Researcher: How can an antibody grip a surface where acidic side chains, a few basic ones and hydrophobic patches lie side by side? The target is a DUF6894 domain-containing protein from Rhizobiaceae.

Target sequence: MKRFYFHVRTTEGLEADYDGIAFAGIEAAQADAKASLFEMMADDLSAGRQTKYLGINITDSLGTILAVVDATAAIERLPKGS

Starting antibody Fv: VH: QVQLQESGPGLVKPSQTLSLTCSFSGFSLSFHPYGIGWIRQPSGKGLEWLAHIYGNDDKYYNPSLKSRLTISKDTSKNQVSLKITSVTAADTAVYFCARENRLLSAFTSWGQGTLVTVSS VL: DIQMTQSTSSLSASVGDRVTITCRASQSIGKYLNWYQQKPGKAVKLLIYWASSLASGVPSRFSGSGSGTDYTLTISSLQQEDFATYFCQQSYNGLYTFGQGTKLEIK

Predicted starting complex, target first:
Amino acid sequence: MKRFYFHVRTTEGLEADYDGIAFAGIEAAQADAKASLFEMMADDLSAGRQTKYLGINITDSLGTILAVVDATAAIERLPKGS
Amino acid sequence: QVQLQESGPGLVKPSQTLSLTCSFSGFSLSFHPYGIGWIRQPSGKGLEWLAHIYGNDDKYYNPSLKSRLTISKDTSKNQVSLKITSVTAADTAVYFCARENRLLSAFTSWGQGTLVTVSS
Amino acid sequence: DIQMTQSTSSLSASVGDRVTITCRASQSIGKYLNWYQQKPGKAVKLLIYWASSLASGVPSRFSGSGSGTDYTLTISSLQQEDFATYFCQQSYNGLYTFGQGTKLEIK
């Protein structure tokens, strides 16, 4: 298990994660970040507002960027017309 | 839409264990940002945070009550439970469950609350 | 243990007034300050998180400010539906505490 830090990029700036959360590896952390971002965006849309959430930066405890998840990547889980 | 509903015994005798269940819908605890917390409010008093649990099973307890509290989840039933042992009249309150978003550090949706009275 | 103090337990105001509710932390908590609204018979509602960020579905007449230990919730033009009890809450260290609440009443 390794600790990853999920910093939220918003239209109003970056909201830092100081606590972190443990995952088996970066692939599990990325999958969770993508799903989490999608659910937070869906919450805003359900409230009738544009989403303020743009993405998530996943870092180690030193702030090194290990992965970046963007709102467009989260949206790719939605069905598209042919 | 996010919905949370508390259920509990209504009446509990002193020294017994109080068991509460939060049933929720409209979101998943499969992803780490969401958790369920328990907050109580004695009649005419303020809010007191009791505990919260996240989808990864991380748990936090109010230090003044920690020895009496157990929080747990049943992901297959979309339920979170709280147990409070050795109850007294001081535990009489309305009990709320609420969804916490760890990335926002806030309780974003609340249930309506359930009254629990501790009386002999 | 971080104590949160709302020095005013009750506040009277009229529709249209500008209202400010204050909250003080016993230590610095940075952005980790939330505001909630409670009305009898209704679910508690999140108004402000991260000290100043407006929650979804909350009218723009609500705003939050402050940093360090001193925080305020402001309602720029009070409406009939804003008469309620308001709680601040710190989320700094995962061991949450609420202020005592400020009841906003019709004058």

Modeller: Every structure and outcome here is computed, and none has been confirmed by experiment. Numbering runs sequentially along each chain, without an antibody scheme. Each mutant is compared with the working design, the best so far.

Researcher: What do heavy-chain P33S and light-chain Y32R do?

Modeller: They are expected to help, and both enter the working design. Heavy-chain Ser33 trades proline's contact with target Ser36 for hydrogen bonds to target Asp32, plausibly aided by the backbone NH that proline lacks. Light-chain Arg32 still rests against target Tyr18, adding a salt bridge to Glu15 and a hydrogen bond to the Ala16 backbone. Either substitution could carry the gain.

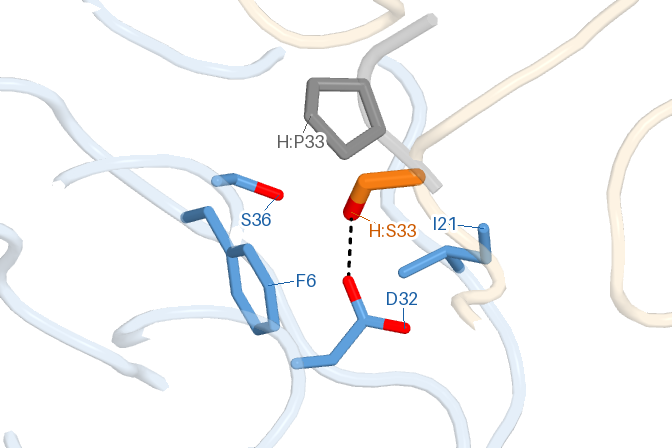
Heavy-chain P33S is shown with the old side chain gray, the new one orange, and target residues including Asp32 and Ser36 blue. Each close-up shows one of several predicted models, with close polar atoms joined by dashes; only those that persist from model to model count as bonds in the text.

Researcher: And heavy-chain H32P/S33F/N101H with light-chain R32Y?

Modeller: That mutant underperforms in silico. Heavy-chain Phe33 reaches target Phe6, Ile21 and Phe23, but positions 32 and 33 of that loop stop hydrogen-bonding to target Asp32. Salt bridges to target Glu15 and Asp17 also disappear, which the extra packing apparently cannot repay.

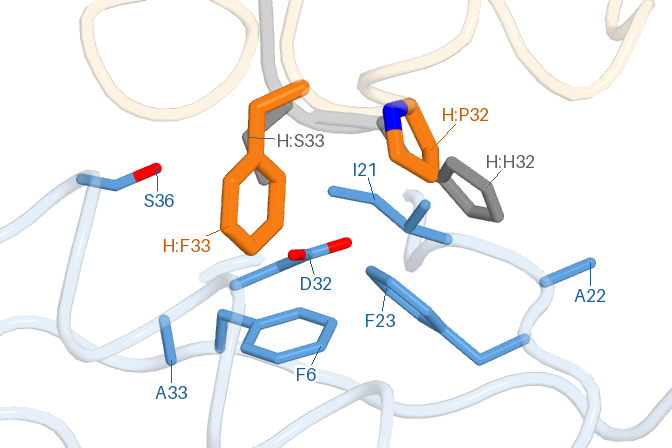
Heavy-chain H32P/S33F appears beside target Phe6, Ile21, Phe23 and Asp32.

Researcher: What about heavy-chain F27H/N56M?

Modeller: The pair is predicted to be tolerated, with no real change, and is not kept. Heavy-chain position 27 makes no lasting contact either way, while position 56 exchanges target Ile21 for Met1.

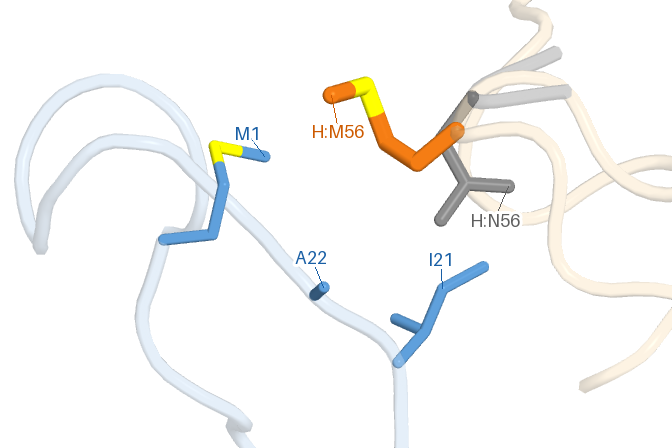
Heavy-chain N56M is drawn with target Met1, Ile21 and Ala22.

Researcher: And heavy-chain N56S with light-chain L54R?

Modeller: They come out level in the prediction, so the working design stands. Heavy-chain Ser56 meets target Ile21 as asparagine does, and light-chain Arg54, like leucine, only grazes target Arg49.

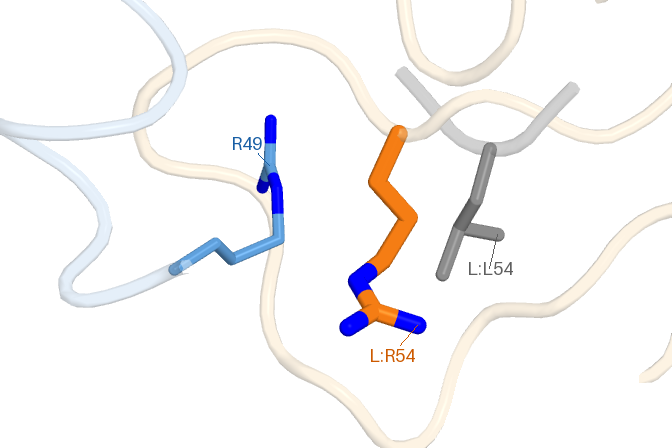
Light-chain L54R is shown beside target Arg49.

Researcher: How do heavy-chain F31Y and light-chain S53I fare?

Modeller: They are expected to hurt. Either heavy-chain ring lies against target Asp32 and Ala35, and light-chain position 53 merely shifts a glancing contact from target Lys52 to Glu12. The contacts do not explain the loss.

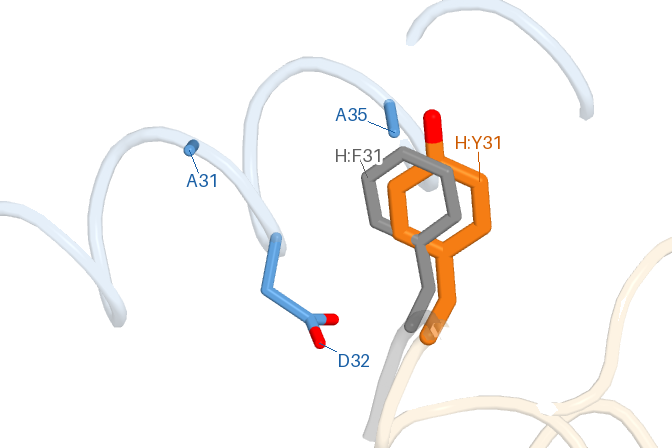
Heavy-chain F31Y appears with target Ala31, Asp32 and Ala35.

Researcher: What of heavy-chain H32P/S33T with light-chain S53I/A55Q?

Modeller: This mutant comes out behind in the prediction. Heavy-chain Thr33 hydrogen-bonds to target Asp32 and Ser36, but the neighbouring proline gives up histidine's bonds to target Ala22 and Asp32. Light-chain Gln55 loses a backbone bond to target Arg49. As in the earlier H32P mutant, heavy-chain Arg102 leaves target Asp17 and approaches target Arg3, a probably repulsive arrangement.

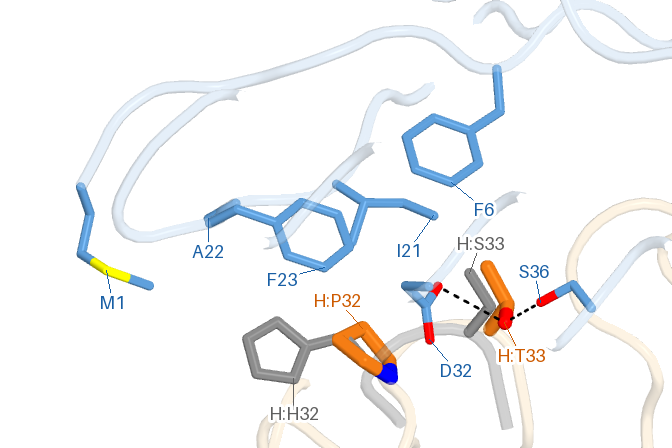
Heavy-chain H32P/S33T is drawn with target Phe23, Asp32 and Ser36.

Researcher: And heavy-chain D58R/R102E/L103V with light-chain W50E?

Modeller: They are predicted to be severely damaging, and no reliable binding arrangement emerges. In the working design, heavy-chain Asp58 pairs with target Arg3 and heavy-chain Arg102 with target Asp17, so reversing both charges probably creates repulsion. Shrinking heavy-chain Leu103 and replacing light-chain Trp50 may also uncover the patch around target Val8.

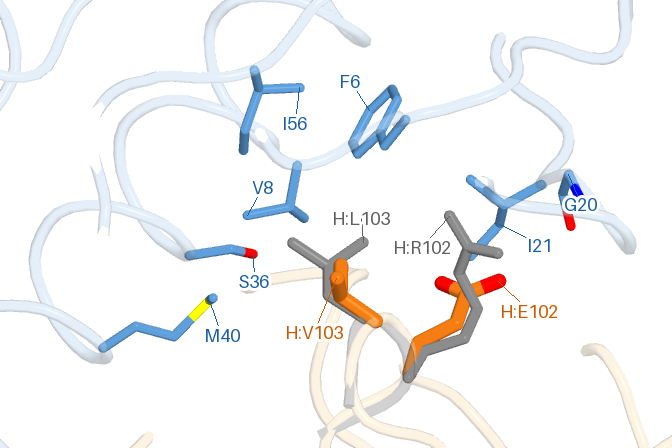
Heavy-chain R102E/L103V is laid onto the earlier design's pose, beside target Phe6, Val8, Ile21 and Met40.

Researcher: What happens with heavy-chain H32F and light-chain G94R?

Modeller: They are predicted to boost binding greatly, and both join the working design. Heavy-chain Phe32 loses histidine's hydrogen bond to target Ala22 but keeps the backbone bond to Asp32, setting a more hydrophobic ring against the target's Ile21 and Phe23. Light-chain Arg94 forms a salt bridge with target Asp19, where glycine has no stable contact. Their contributions cannot be separated here.

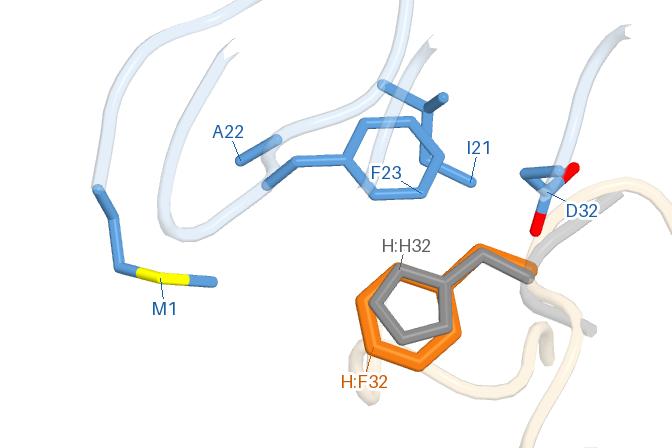
Heavy-chain H32F appears with target Ile21, Ala22, Phe23 and Asp32.

Researcher: And heavy-chain R102L with light-chain R94T?

Modeller: In silico, this mutant underperforms badly. The leucine still touches target Ile21 and the threonine target Asp19, but the salt bridges to target Asp17 and Asp19 are gone. That suggests this acidic loop needs opposite charge as well as contact.

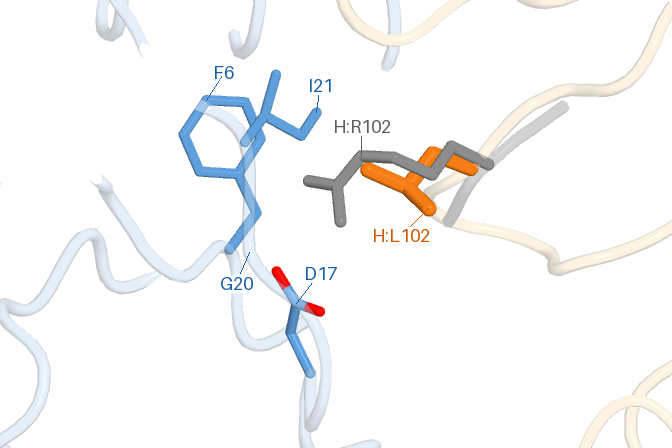
Heavy-chain R102L is shown with target Asp17, Gly20 and Ile21.

Researcher: How about heavy-chain F32H with light-chain G30Y/A55Q/Y92V?

Modeller: The combination is predicted to diminish binding. Heavy-chain His32 regains its hydrogen bond to the target's Ala22 backbone, while the light-chain positions make little or no contact before or after. This fits a preference for phenylalanine against target Ile21 and Phe23, without proving it.

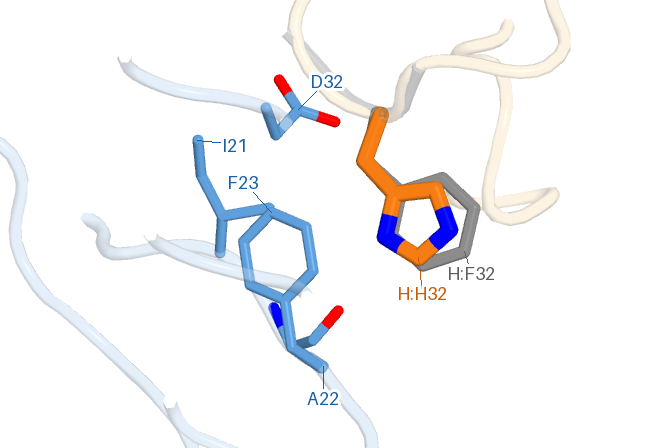
Heavy-chain F32H is drawn beside target Ile21, Ala22 and Phe23.

Researcher: And heavy-chain F31G/Y34M with light-chain L54Q/S56F?

Modeller: They come out far behind in the prediction, with no trustworthy placement on the target. Glycine removes the ring lying on target Asp32 and Ala35, and methionine lacks tyrosine's hydroxyl for bonding to target Glu39. The replaced light-chain residues meet target Arg49 and Asp43, so several footholds may fail together.

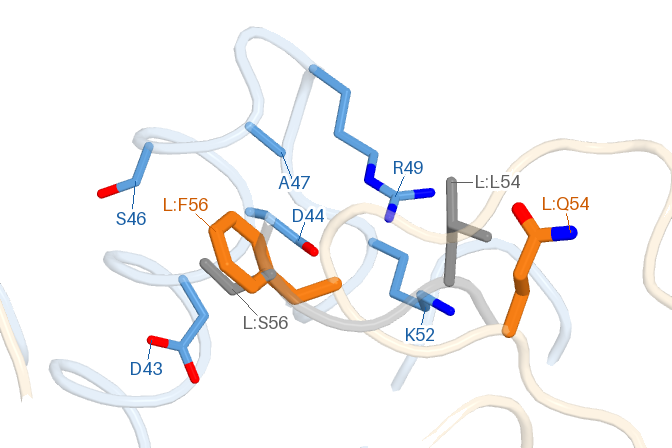
Light-chain L54Q/S56F appears with target Asp43, Ser46 and Arg49.

Researcher: What about heavy-chain L104K with light-chain G30Y/K31R/S91G?

Modeller: This mutant outperforms in silico and becomes the working design. Heavy-chain Lys104 exchanges leucine's contact with target Met40 for salt bridges to target Glu39 and Asp43, about a helical turn apart. Heavy-chain Asn101 also gains a hydrogen bond to that glutamate. The new light-chain residues at most brush the target, making lysine the likeliest contributor, though it is not isolated.

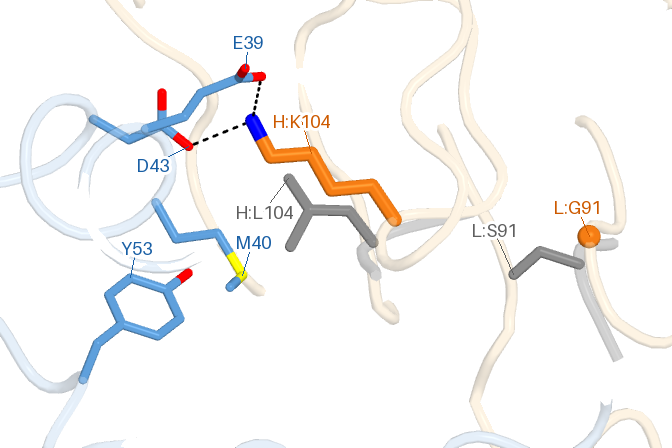
Heavy-chain L104K and light-chain S91G are shown with target Glu39, Met40 and Asp43.

Researcher: And heavy-chain N56D with light-chain S53I?

Modeller: The pair is expected to hurt greatly. Heavy-chain Asp56 loosens contact with target Ile21, and light-chain Ile53 loses serine's hydrogen bond to target Lys52. Heavy-chain Arg102 again leaves target Asp17 and nears Arg3. Since methionine and serine appear tolerated at heavy-chain position 56, the negative charge may be responsible, though the isoleucine could share the blame.

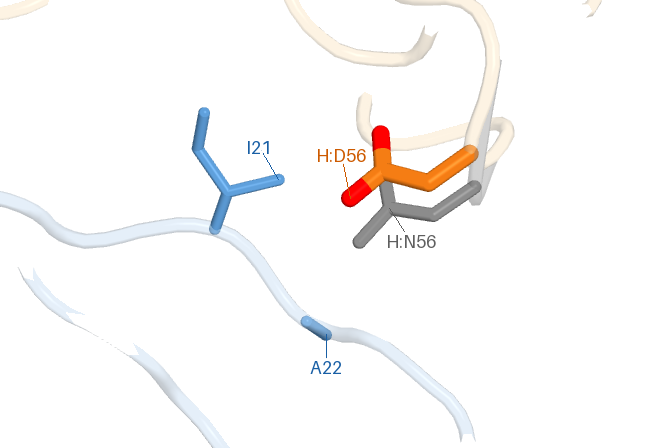
Heavy-chain N56D is drawn with target Ile21 and Ala22.

Researcher: How does heavy-chain D58K/R102K with light-chain L54H/S56D fare?

Modeller: It is predicted to be highly damaging, and its position on the target is uncertain. Judging from the old contacts, heavy-chain Lys58 would face target Arg3 and light-chain Asp56 would face target Asp43, replacing favorable polar contacts with like charges.

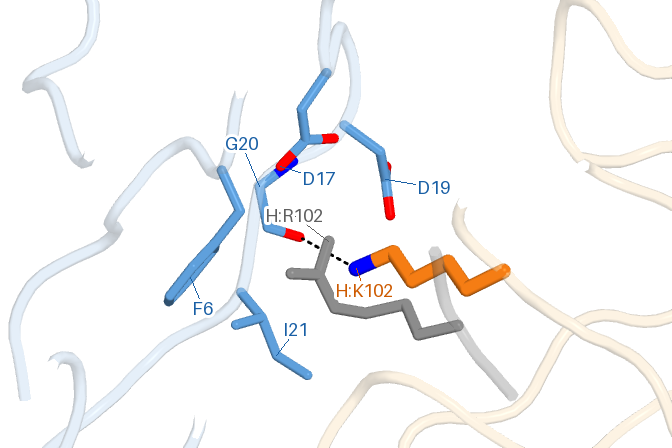
Heavy-chain R102K appears beside target Asp17, Gly20 and Ile21.

Researcher: And heavy-chain F32R/Y54M?

Modeller: In the prediction, it comes out behind. Heavy-chain Arg32 still lies along target Ile21 and Phe23 but swaps the backbone bond to Asp32 for a bond to the target's Ala22. Heavy-chain positions 54 and 56 both release target Ile21, so poorer coverage of that hydrophobic residue is a plausible cause.

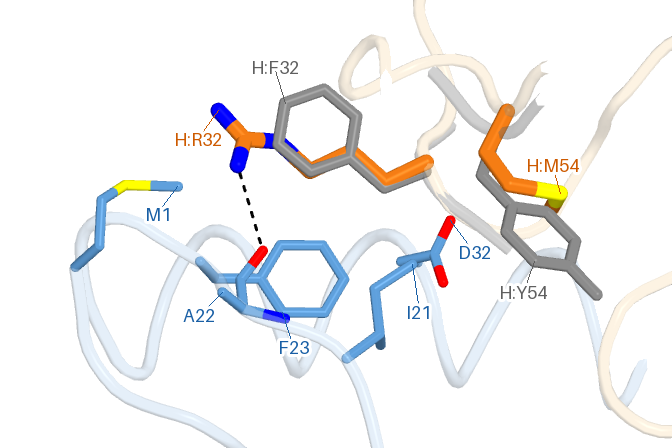
Heavy-chain F32R/Y54M is shown with target Ile21, Phe23 and Asp32.

Researcher: What of heavy-chain D58F/R102K with light-chain Y49L/S56G?

Modeller: These substitutions are predicted to diminish binding sharply. The antibody settles differently, with heavy-chain Lys102 near the like-charged target Arg49. The substituted heavy-chain positions lose their salt bridges to target Arg3 and Asp17, and the light-chain ones their hydrogen bonds to target Asp43, Ser46 and Tyr53. Those contacts may set the orientation.

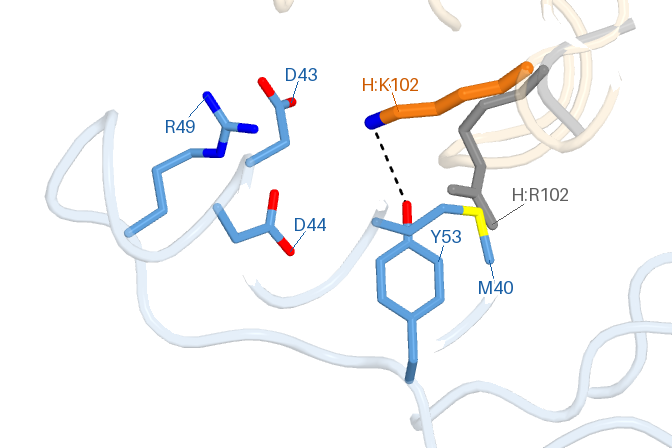
Heavy-chain R102K is drawn near target Met40, Arg49 and Tyr53, with the old binder laid onto the new pose.

Researcher: And heavy-chain D58Y with light-chain R32F/L54Q/R94G?

Modeller: That mutant underperforms by a wide margin in silico. Heavy-chain Tyr58 reduces the salt bridge with target Arg3 to a hydrogen bond, and removing the light-chain arginines breaks those with target Glu15 and Asp19. New hydrogen bonds, including one from light-chain Gln54 to target Arg49, apparently cannot compensate.

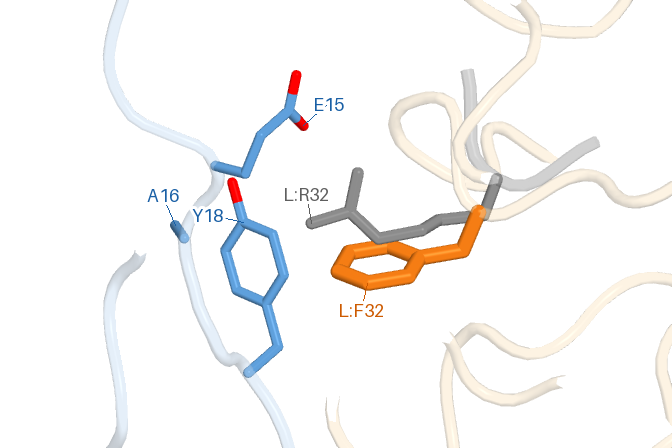
Light-chain R32F appears with target Glu15, Ala16 and Tyr18.

Researcher: What about heavy-chain F32M/Y54F with light-chain Y30I/A55R?

Modeller: They are expected to hurt. Heavy-chain Met32 preserves phenylalanine's contacts, and light-chain Arg55 gains a salt bridge to target Asp43. However, heavy-chain Phe54 only skims target Ile21, and light-chain Ser56 loses its hydrogen bond to target Ser46. Such losses may outweigh an added charge pair.

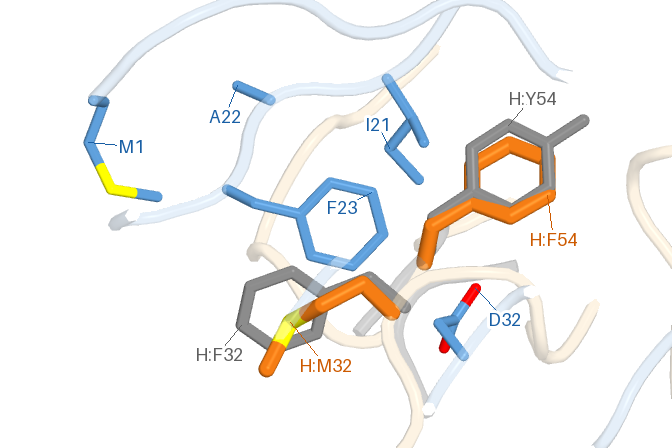
Heavy-chain F32M/Y54F is shown beside target Ile21, Phe23 and Asp32.

Researcher: Which design is best overall?

Modeller: The one carrying heavy-chain H32F/P33S/L104K and light-chain G30Y/K31R/Y32R/S91G/G94R. It comes out far ahead of the start in the prediction, with a confidently modelled interface.

Its sequence: VH: QVQLQESGPGLVKPSQTLSLTCSFSGFSLSFFSYGIGWIRQPSGKGLEWLAHIYGNDDKYYNPSLKSRLTISKDTSKNQVSLKITSVTAADTAVYFCARENRLKSAFTSWGQGTLVTVSS VL: DIQMTQSTSSLSASVGDRVTITCRASQSIYRRLNWYQQKPGKAVKLLIYWASSLASGVPSRFSGSGSGTDYTLTISSLQQEDFATYFCQQGYNRLYTFGQGTKLEIK

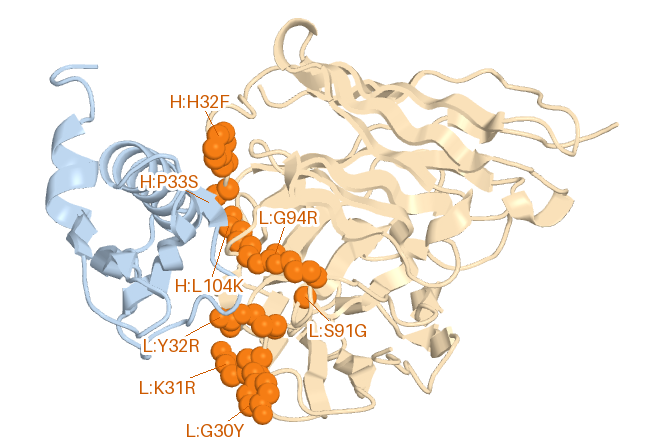
The whole final complex shows the target pale blue, the binder pale orange, and side chains that differ from the start as orange spheres.

Researcher: So what does this target want from a binder?

Modeller: The predictions favor positive side chains facing its acids: light-chain Arg32 for target Glu15, heavy-chain Arg102 for target Asp17, light-chain Arg94 for target Asp19, and heavy-chain Lys104 for target Glu39 and Asp43. Target Arg3 calls for an acid, heavy-chain Asp58.

They also favor aromatic cover, from heavy-chain Phe32 and Tyr54 around target Ile21 and from light-chain Trp50 over target Val8. Hydrogen-bonding residues complete the interface: heavy-chain Ser33 and Tyr34, and light-chain Tyr49, Ser53 and Ser56.

They argue against reversing or removing the paired charges, proline at heavy-chain position 32, aspartate at heavy-chain position 56 and isoleucine at light-chain position 53. Because every mutant combines substitutions, each single-position preference remains an inference.